# Tuning a nanobody against ENY2

The target is the transcription and mRNA export factor ENY2 from Pentapetalae.

Target sequence: MSHSHELVIKSSMSRPPPPPPPPPPTTNKDQQRQNPSLQEINIKLIQSGEKERLKELLRERLLECGWIDEMKALCRAFTRKKGRNNVTVDDLVHVISPKGRASIPDSVKAELLQRIRAFLASTAD

Starting nanobody, numbered sequentially rather than by an antibody scheme: QLQLVESGGGLVQAGGSMRLSCAASRNDSNFYMGWHRQAPGKQRELVAKIDSGGAFYADSVKGRFTISRDNTKNTVYLQMNSLKVEDTAVYYCAAFVLMDLEVYWGQGTQVTVSS

Computed backbone of the complex, before any changes:
């Protein structure tokens, strides 16, 4: 399984004007979590089951676009070149993982991003 | 695996400025990148984070700190101005990597603000 690929989003970093007046100064602190930490985002994904749903989606899209077959072909080529008795699983992971990350389609990345953003928006309400 | 290496910390006088850098070992599709800090005896807290929609800052640093990202160098920065003694902490870089669905942390860099 491929680990990850790069997210490069720069152009939307323009600074907005000052925000509108803050929400009421209530003492209940649940509403102050509208901008969760990175660790809190991960926890929300795990506890809701959304992390597992996102992993399943990723697997489906990679299968549909032929990514899995491409990785298998790369593994076979590397093993053939080195000889099967000279290749460990760690060797394959080390060589194949960067190539796998680089070959993930932008459409798959965009779909995952959209799902995560939608999930976070729904939990912020 | 993704490695995050912070740099730029150290000793600075109150009212001074400092810039932290966090270099990522690979150019991943990061959903969020951010800075957290942990002062002695306190829990780690979010300082600033940045994504495709913009930057967010904790109230305690708004107007003084600026987060930015240079994707050509796989680096995120935290510009810290008008530093106060209460900004003293270990500062940690963090990234939520999209394809891993995991959060990665740097080892931290000490920032000490003296009066």
């Amino acid at each position: 399984m491929s680990h990850s690929h790069e997210l490069v989003i720069k152009s939307s970093m323009s600074r907005p004007p000052p925000p509108p007046p803050p929400p009421p100064p209530t003492t209940n602190k649940d509403q102050q979590r509208q901008n969760p930490s990175l660790q809190e985002i991960n926890i929300k994904l795990i506890q809701s089951g959304e992390k597992e749903r996102l992993k399943e989606l990723l697997r489906e899209r990679l299968l549909e676009c032929g990514w899995i077959d491409e990785m298998k072909a790369l593994c076979r080529a590397f093993t053939r070149k080195k000889g099967r008795n000279n290749v460990t699983v760690d060797d394959l992971v080390h060589v194949i993982s960067p190539k796998g990350r680089a070959s993930i389609p932008d459409s798959v990345k965009a779909e995952l991003l959209q799902r995560i953003r939608a999930f976070l928006a729904s939990t912020a309400d | 695996q993704l490695q995050l290496v912070e740099s730029g910390g150290g000793l600075v006088q109150a009212g001074g400025s400092m810039r932290l850098s966090c270099a990522a070992s690979r150019n991943d599709s990061n959903f969020y990148m951010g800075w957290h800090r942990q002062a002695p005896g306190k829990q780690r807290e979010l300082v600033a984070k940045i994504d495709s929609g913009g930057a967010f800052y904790a109230d305690s640093v708004k107007g003084r700190f600026t987060i930015s990202r240079d994707n050509t160098k796989n680096t995120v920065y935290l510009q810290m101005n008008s530093l106060k003694v209460e900004d003293t902490a270990v500062y940690y870089c963090a990234a939520f990597v999209l394809m891993d669905l995991e959060v990665y942390w740097g080892q931290g860099t000490q920032v000490t603000v003296s009066s």

Every structure and binding outcome described here is a computational prediction, not a measurement.

## 1. S52I and L101D

The first mutant, S52I in CDR2 with L101D in CDR3, is predicted to be harmful, so the starting design remains the baseline. Binder S52 originally hydrogen-bonds to target R117, while L101 rests against target K51, L54 and K55, its backbone hydrogen-bonded to K51. The mutant cannot be placed reliably, so its contacts are unknown. Plausibly, isoleucine forfeits the serine's hydrogen bond, and aspartate suits the hydrocarbon stems of the lysines less well than leucine.

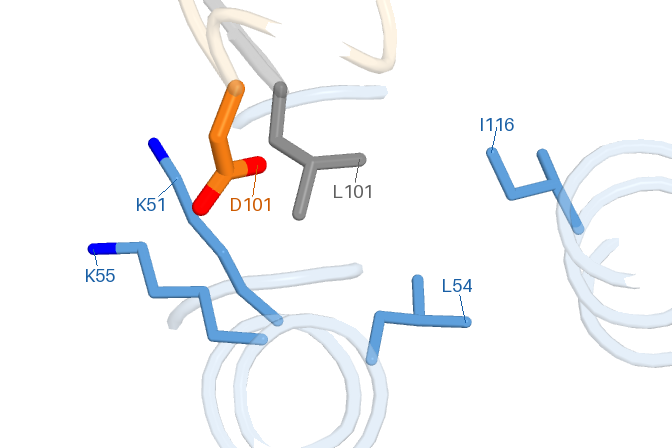
L101D overlaid on the baseline pose near target K51, L54 and K55, with the old side chain gray, the new orange and target residues blue. Here and below, any dashes link polar atoms that lie close in one sampled model; the text follows the consensus of the predictions, so the two can differ.

## 2. A55G and F96H

With A55G and F96H, the modelled interface deteriorates sharply, and neither is kept. Binder A55 in CDR2 has no consistent partner, whereas F96 in CDR3 meets target L38, L45 and I116. No dependable binding mode emerges. Polar histidine may suit that greasy patch poorly, though glycine could also loosen CDR2.

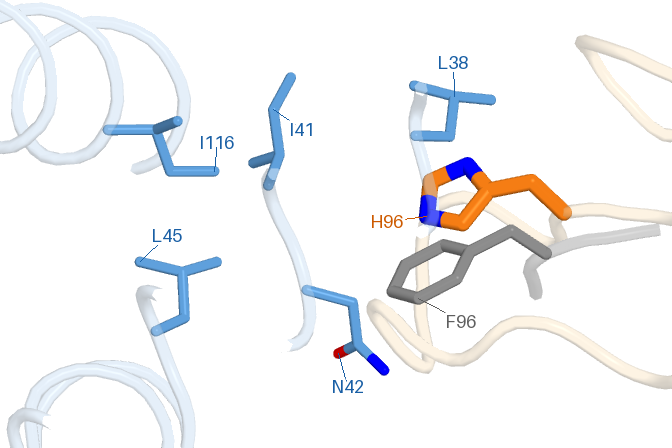
F96H among target L38, L45 and I116.

## 3. D28I and F31M

The CDR1 substitutions D28I and F31M are predicted to be harmful and are dropped. Binder D28 only grazes target R101, and F31 makes no lasting contact. With the mutant's placement uncertain, these sparse contacts do not explain the loss.

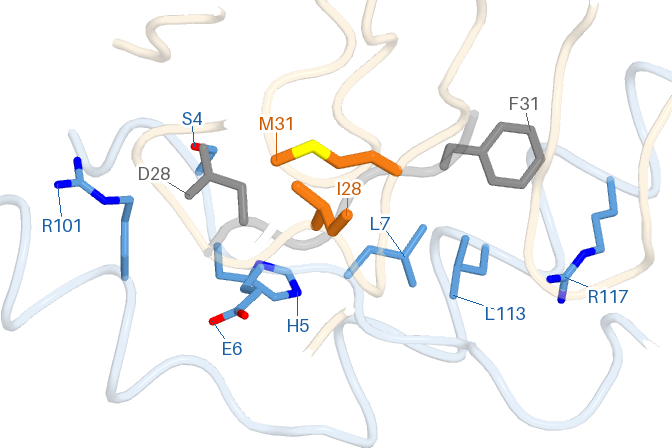
D28I and F31M overlaid on the baseline pose near target R101, L113 and R117.

## 4. D28Y and F96S

Pairing D28Y with F96S is predicted to be very harmful, so the baseline stands. Tyrosine removes a negative charge near target R101, and serine removes the ring lying against target L38, L45 and I116. The new contacts are unresolved, but lost hydrophobic bulk is a reasonable suspect.

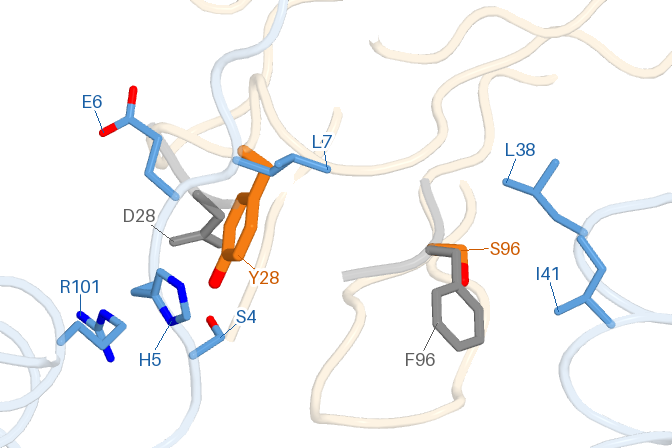
F96S and D28Y superimposed on the baseline pose near target L38, I41 and R101.

## 5. D28P and F31R

The modelled interface deteriorates severely with D28P and F31R, and both are discarded. Neither original residue engages the target much, and the mutant has no trustworthy pose. Proline might distort CDR1, or arginine might be repelled by the target's basic residues.

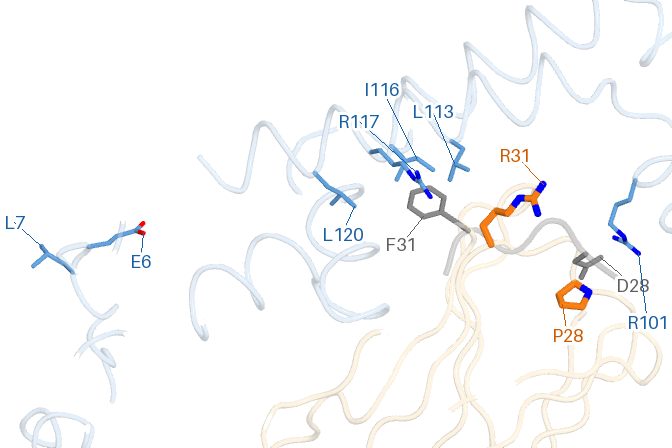
F31R and D28P with target R101, L113 and R117.

## 6. N30I and G34I

N30I and G34I, both in CDR1, are predicted to be strongly harmful together and are set aside. Binder N30 has no regular partner, and G34 just brushes target L38. No clear docking results. A branched side chain may not fit where glycine sat, although N30I could also contribute.

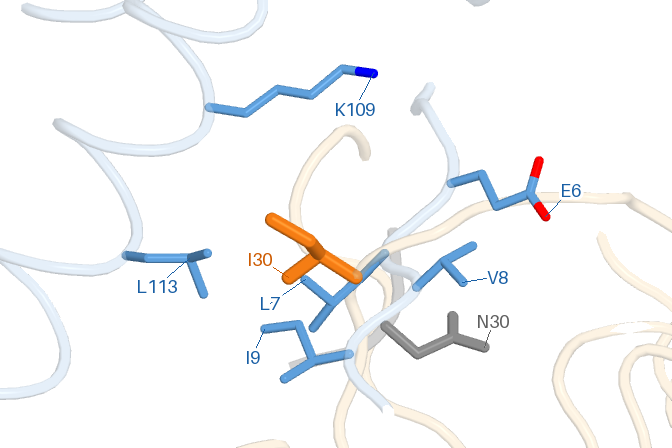
N30I overlaid on the baseline pose near target K109 and L113.

## 7. N30D and V103L

With N30D and V103L, the modelled interface improves greatly, and this mutant becomes the baseline. In CDR3, L103 keeps valine's contacts with target L38 and N42 and also reaches Q39. In CDR1, binder D30 now lightly touches target K109, while the unchanged D28 gains a salt bridge to target R101. Leucine's longer reach and a more acidic loop facing basic residues may both help; their effects cannot be separated.

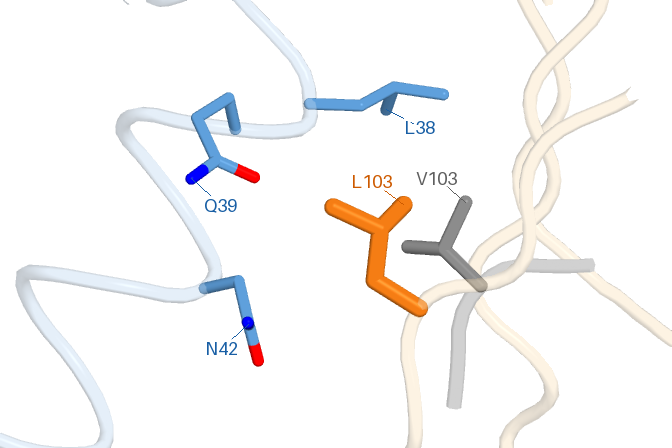
V103L against target L38, Q39 and N42.

## 8. M99V and L101D

The CDR3 pair M99V and L101D is predicted to be very harmful and is not retained. In the baseline, binder M99 leans on target I104, and L101 on target K51, L54 and K55. The mutant's position is uncertain, but valine is shorter and aspartate is charged, so both probably weaken nonpolar packing.

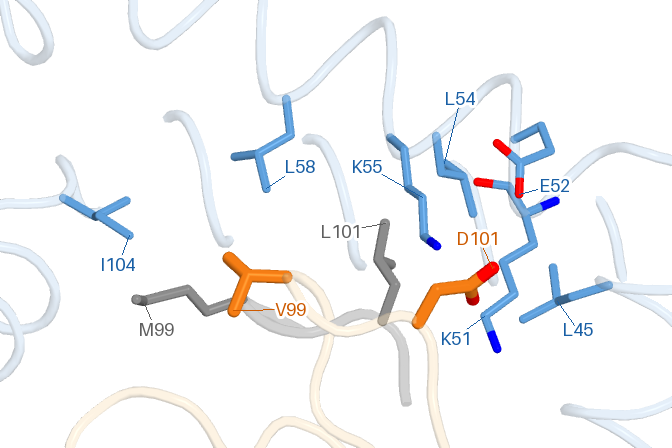
L101D and M99V overlaid on the baseline pose near target K51, L54, K55 and I104.

## 9. G34W and L101Q

G34W with L101Q makes the modelled interface deteriorate steeply, leaving the baseline unchanged. No reliable complex is predicted. Tryptophan may crowd the spot where binder G34 skims target L38, while glutamine, though uncharged, may be too polar to replace leucine against target L54.

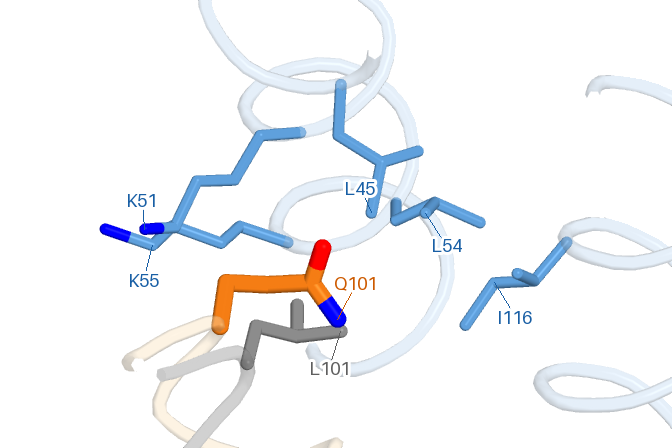
L101Q superimposed on the baseline pose beside target K51, L54 and K55.

## 10. S52D and F56E

The CDR2 substitutions S52D and F56E are predicted to be harmless, but bring no gain and are not adopted. Binder D52, like the baseline serine, only grazes target L113 and R117. E56 loses most of phenylalanine's contact with target N35. Meanwhile, binder K49 trades packing against N35 for a hydrogen bond, and the backbone of binder Y57 also bonds to it. Polar contacts appear to compensate along this target loop.

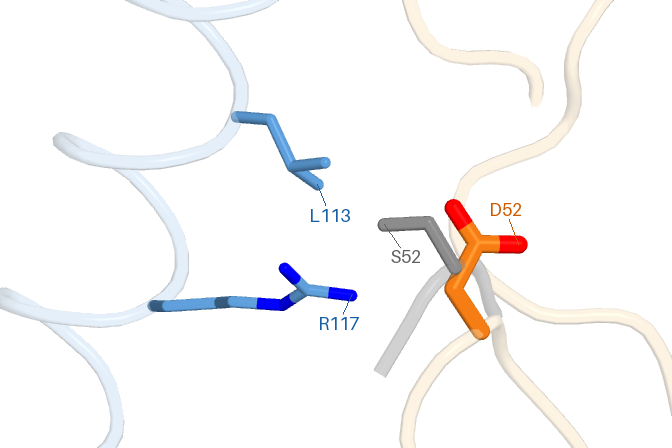
S52D near target L113 and R117.

## 11. F56L and L101D

Combining F56L with L101D is predicted to be highly harmful, and the pair is dropped. Binder F56 normally lies against target N35, and L101 against target K51, L54 and K55; the mutant cannot be positioned with confidence. Since position 56 has just tolerated glutamate, and L101D has accompanied earlier losses, L101D is the likelier cause.

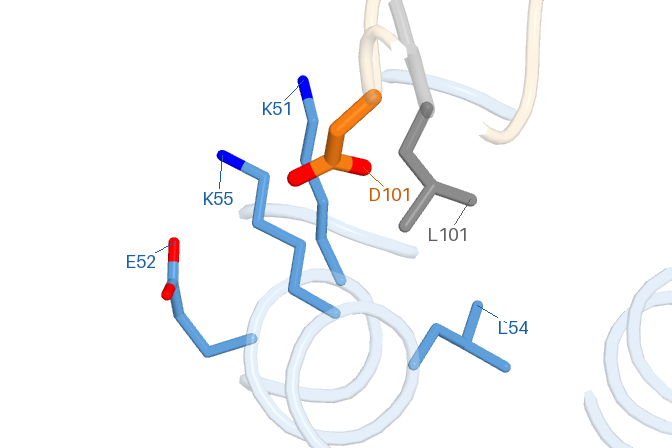
L101D overlaid on the baseline pose beside target K51, E52, L54 and K55.

## 12. L101R and L103D

Under L101R and L103D, the modelled interface deteriorates drastically, so both leucines stay. Arginine puts positive charge near target K51 and K55, while aspartate replaces a nonpolar contact with target L38, Q39 and N42. Without a settled pose, repulsion and the cost of burying charge are plausible explanations only.

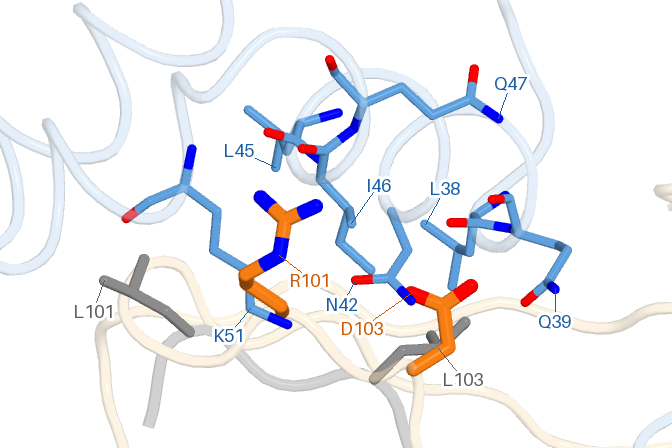
L101R and L103D superimposed on the baseline pose near target L38, Q39, N42 and K51.

## 13. G34F and L98D

G34F plus L98D is predicted to be very harmful, and neither carries forward. Binder L98 in CDR3 rests against target K109. Aspartate could in principle pair with that lysine, yet no convincing complex appears. Lost nonpolar contact may matter, as may a bulky ring replacing binder G34 near target L38.

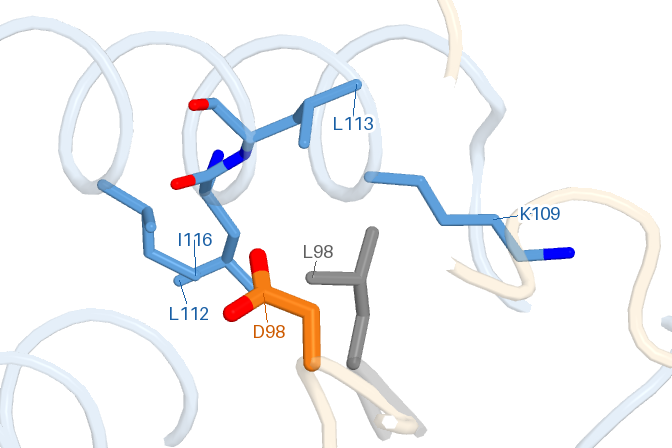
L98D overlaid on the baseline pose among target K109, L112, L113 and I116.

## 14. F56Y and L103W

The modelled interface deteriorates heavily with F56Y and L103W, and the baseline holds. The new contacts cannot be established. Tyrosine adds only a hydroxyl to the ring beside target N35, so suspicion falls on tryptophan, which may be too large for leucine's place against target L38, Q39 and N42.

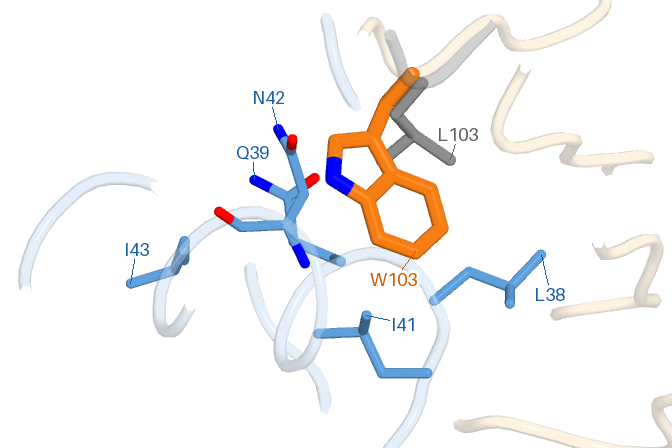
L103W superimposed on the baseline pose beside target L38, Q39 and N42.

## 15. Y32I and S52V

Y32I in CDR1 with S52V in CDR2 is predicted to be helpful, and both enter the baseline. Where binder Y32 contacts target L38 and I41, I32 contacts L38 and L113. Binder V52 also settles against L113, which serine only brushed. Elsewhere, binder N27 gains hydrogen bonds to target R101 and the backbone of P98, and binder D30 forms a salt bridge with target K109. Covering L113 with aliphatic groups may help CDR1 seat, but neither substitution can be credited alone.

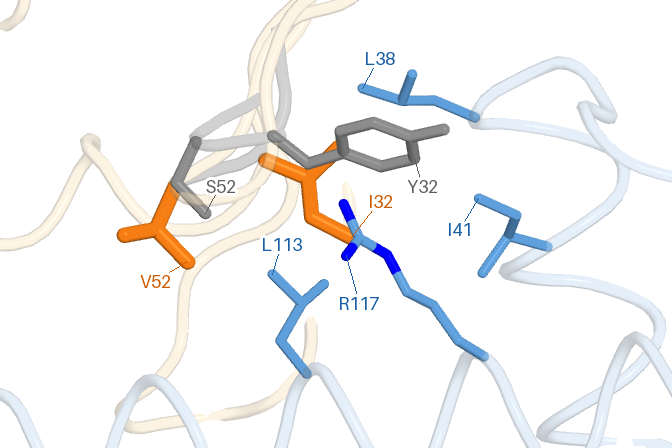
Y32I and S52V with target L38, I41, L113 and R117.

## 16. G53V and F96Y

G53V and F96Y leave the modelled interface essentially unchanged and are not adopted. In CDR2, V53 turns glycine's glancing contact with target L113 and R117 into closer packing. Binder Y96 keeps the contacts that F96 now makes with target N42 and L45, suggesting that preserving the six-membered ring is enough. More contact does not automatically improve a design.

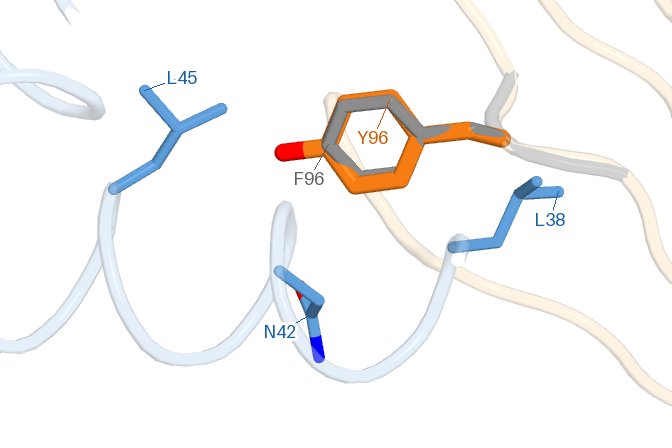
F96Y near target L38, N42 and L45, with the baseline binder overlaid on the mutant's pose.

## 17. F56Y and E102D

F56Y with E102D is predicted to be harmless, without displacing the baseline. Binder Y56 still lies against target N35, and D102 in CDR3 preserves glutamate's salt bridge to target K51. This tolerance points to L103W as the problem in mutant 14, although the baseline has since changed.

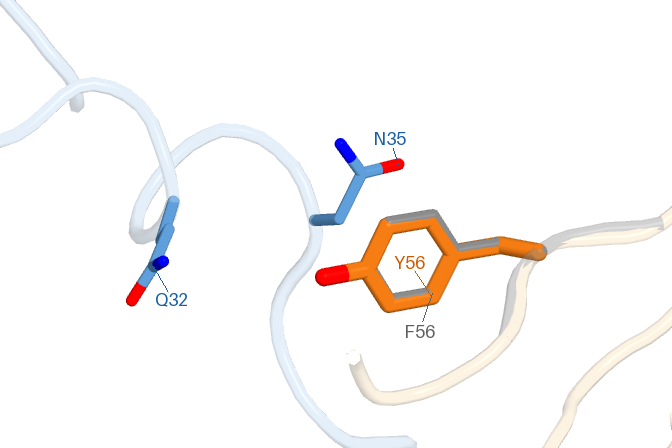
F56Y near target Q32 and N35, with the baseline binder overlaid on the mutant's pose.

## What ENY2 wants from a binder

The best design is mutant 15, carrying N30D, Y32I, S52V and V103L. Its modelled interface is far better than the starting one, though predicted with only moderate confidence.

Final sequence: QLQLVESGGGLVQAGGSMRLSCAASRNDSDFIMGWHRQAPGKQRELVAKIDVGGAFYADSVKGRFTISRDNTKNTVYLQMNSLKVEDTAVYYCAAFVLMDLELYWGQGTQVTVSS

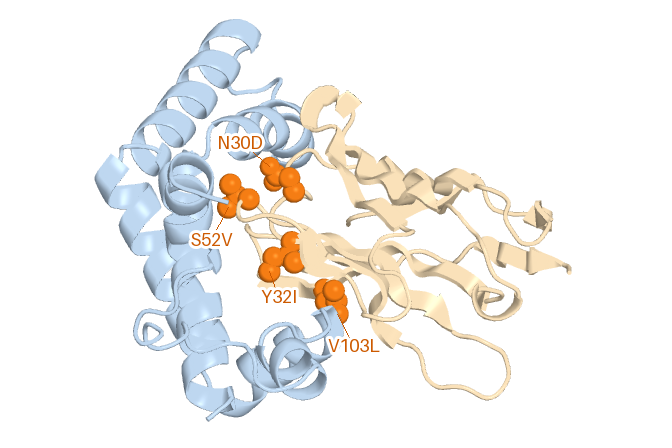
The final complex, with the target pale blue, the binder pale orange and side chains that differ from the start as orange spheres.

The predictions favor a largely hydrophobic CDR3 against the target's helices: phenylalanine or tyrosine at binder position 96 beside target L45, L98 and M99 around target I104, L101 against target L54, and L103 beside target L38. They also favor modest aliphatic side chains at binder positions 32 and 52, covering target L113.

Around this core, the favored design pairs acids with bases: binder D28, D30, D51 and E102 meet target R101, K109, R117 and K51, respectively. Binder position 102 also accepts aspartate, and position 56 appears permissive.

Because substitutions come in pairs, individual warnings remain inferences. Still, the predictions argue against bulk at binder position 34, histidine or serine at 96, tryptophan at 103, and loss of the acid at 28. Above all, they favor keeping binder positions 98, 101 and 103 nonpolar, even where a nearby target lysine seems to invite a salt bridge.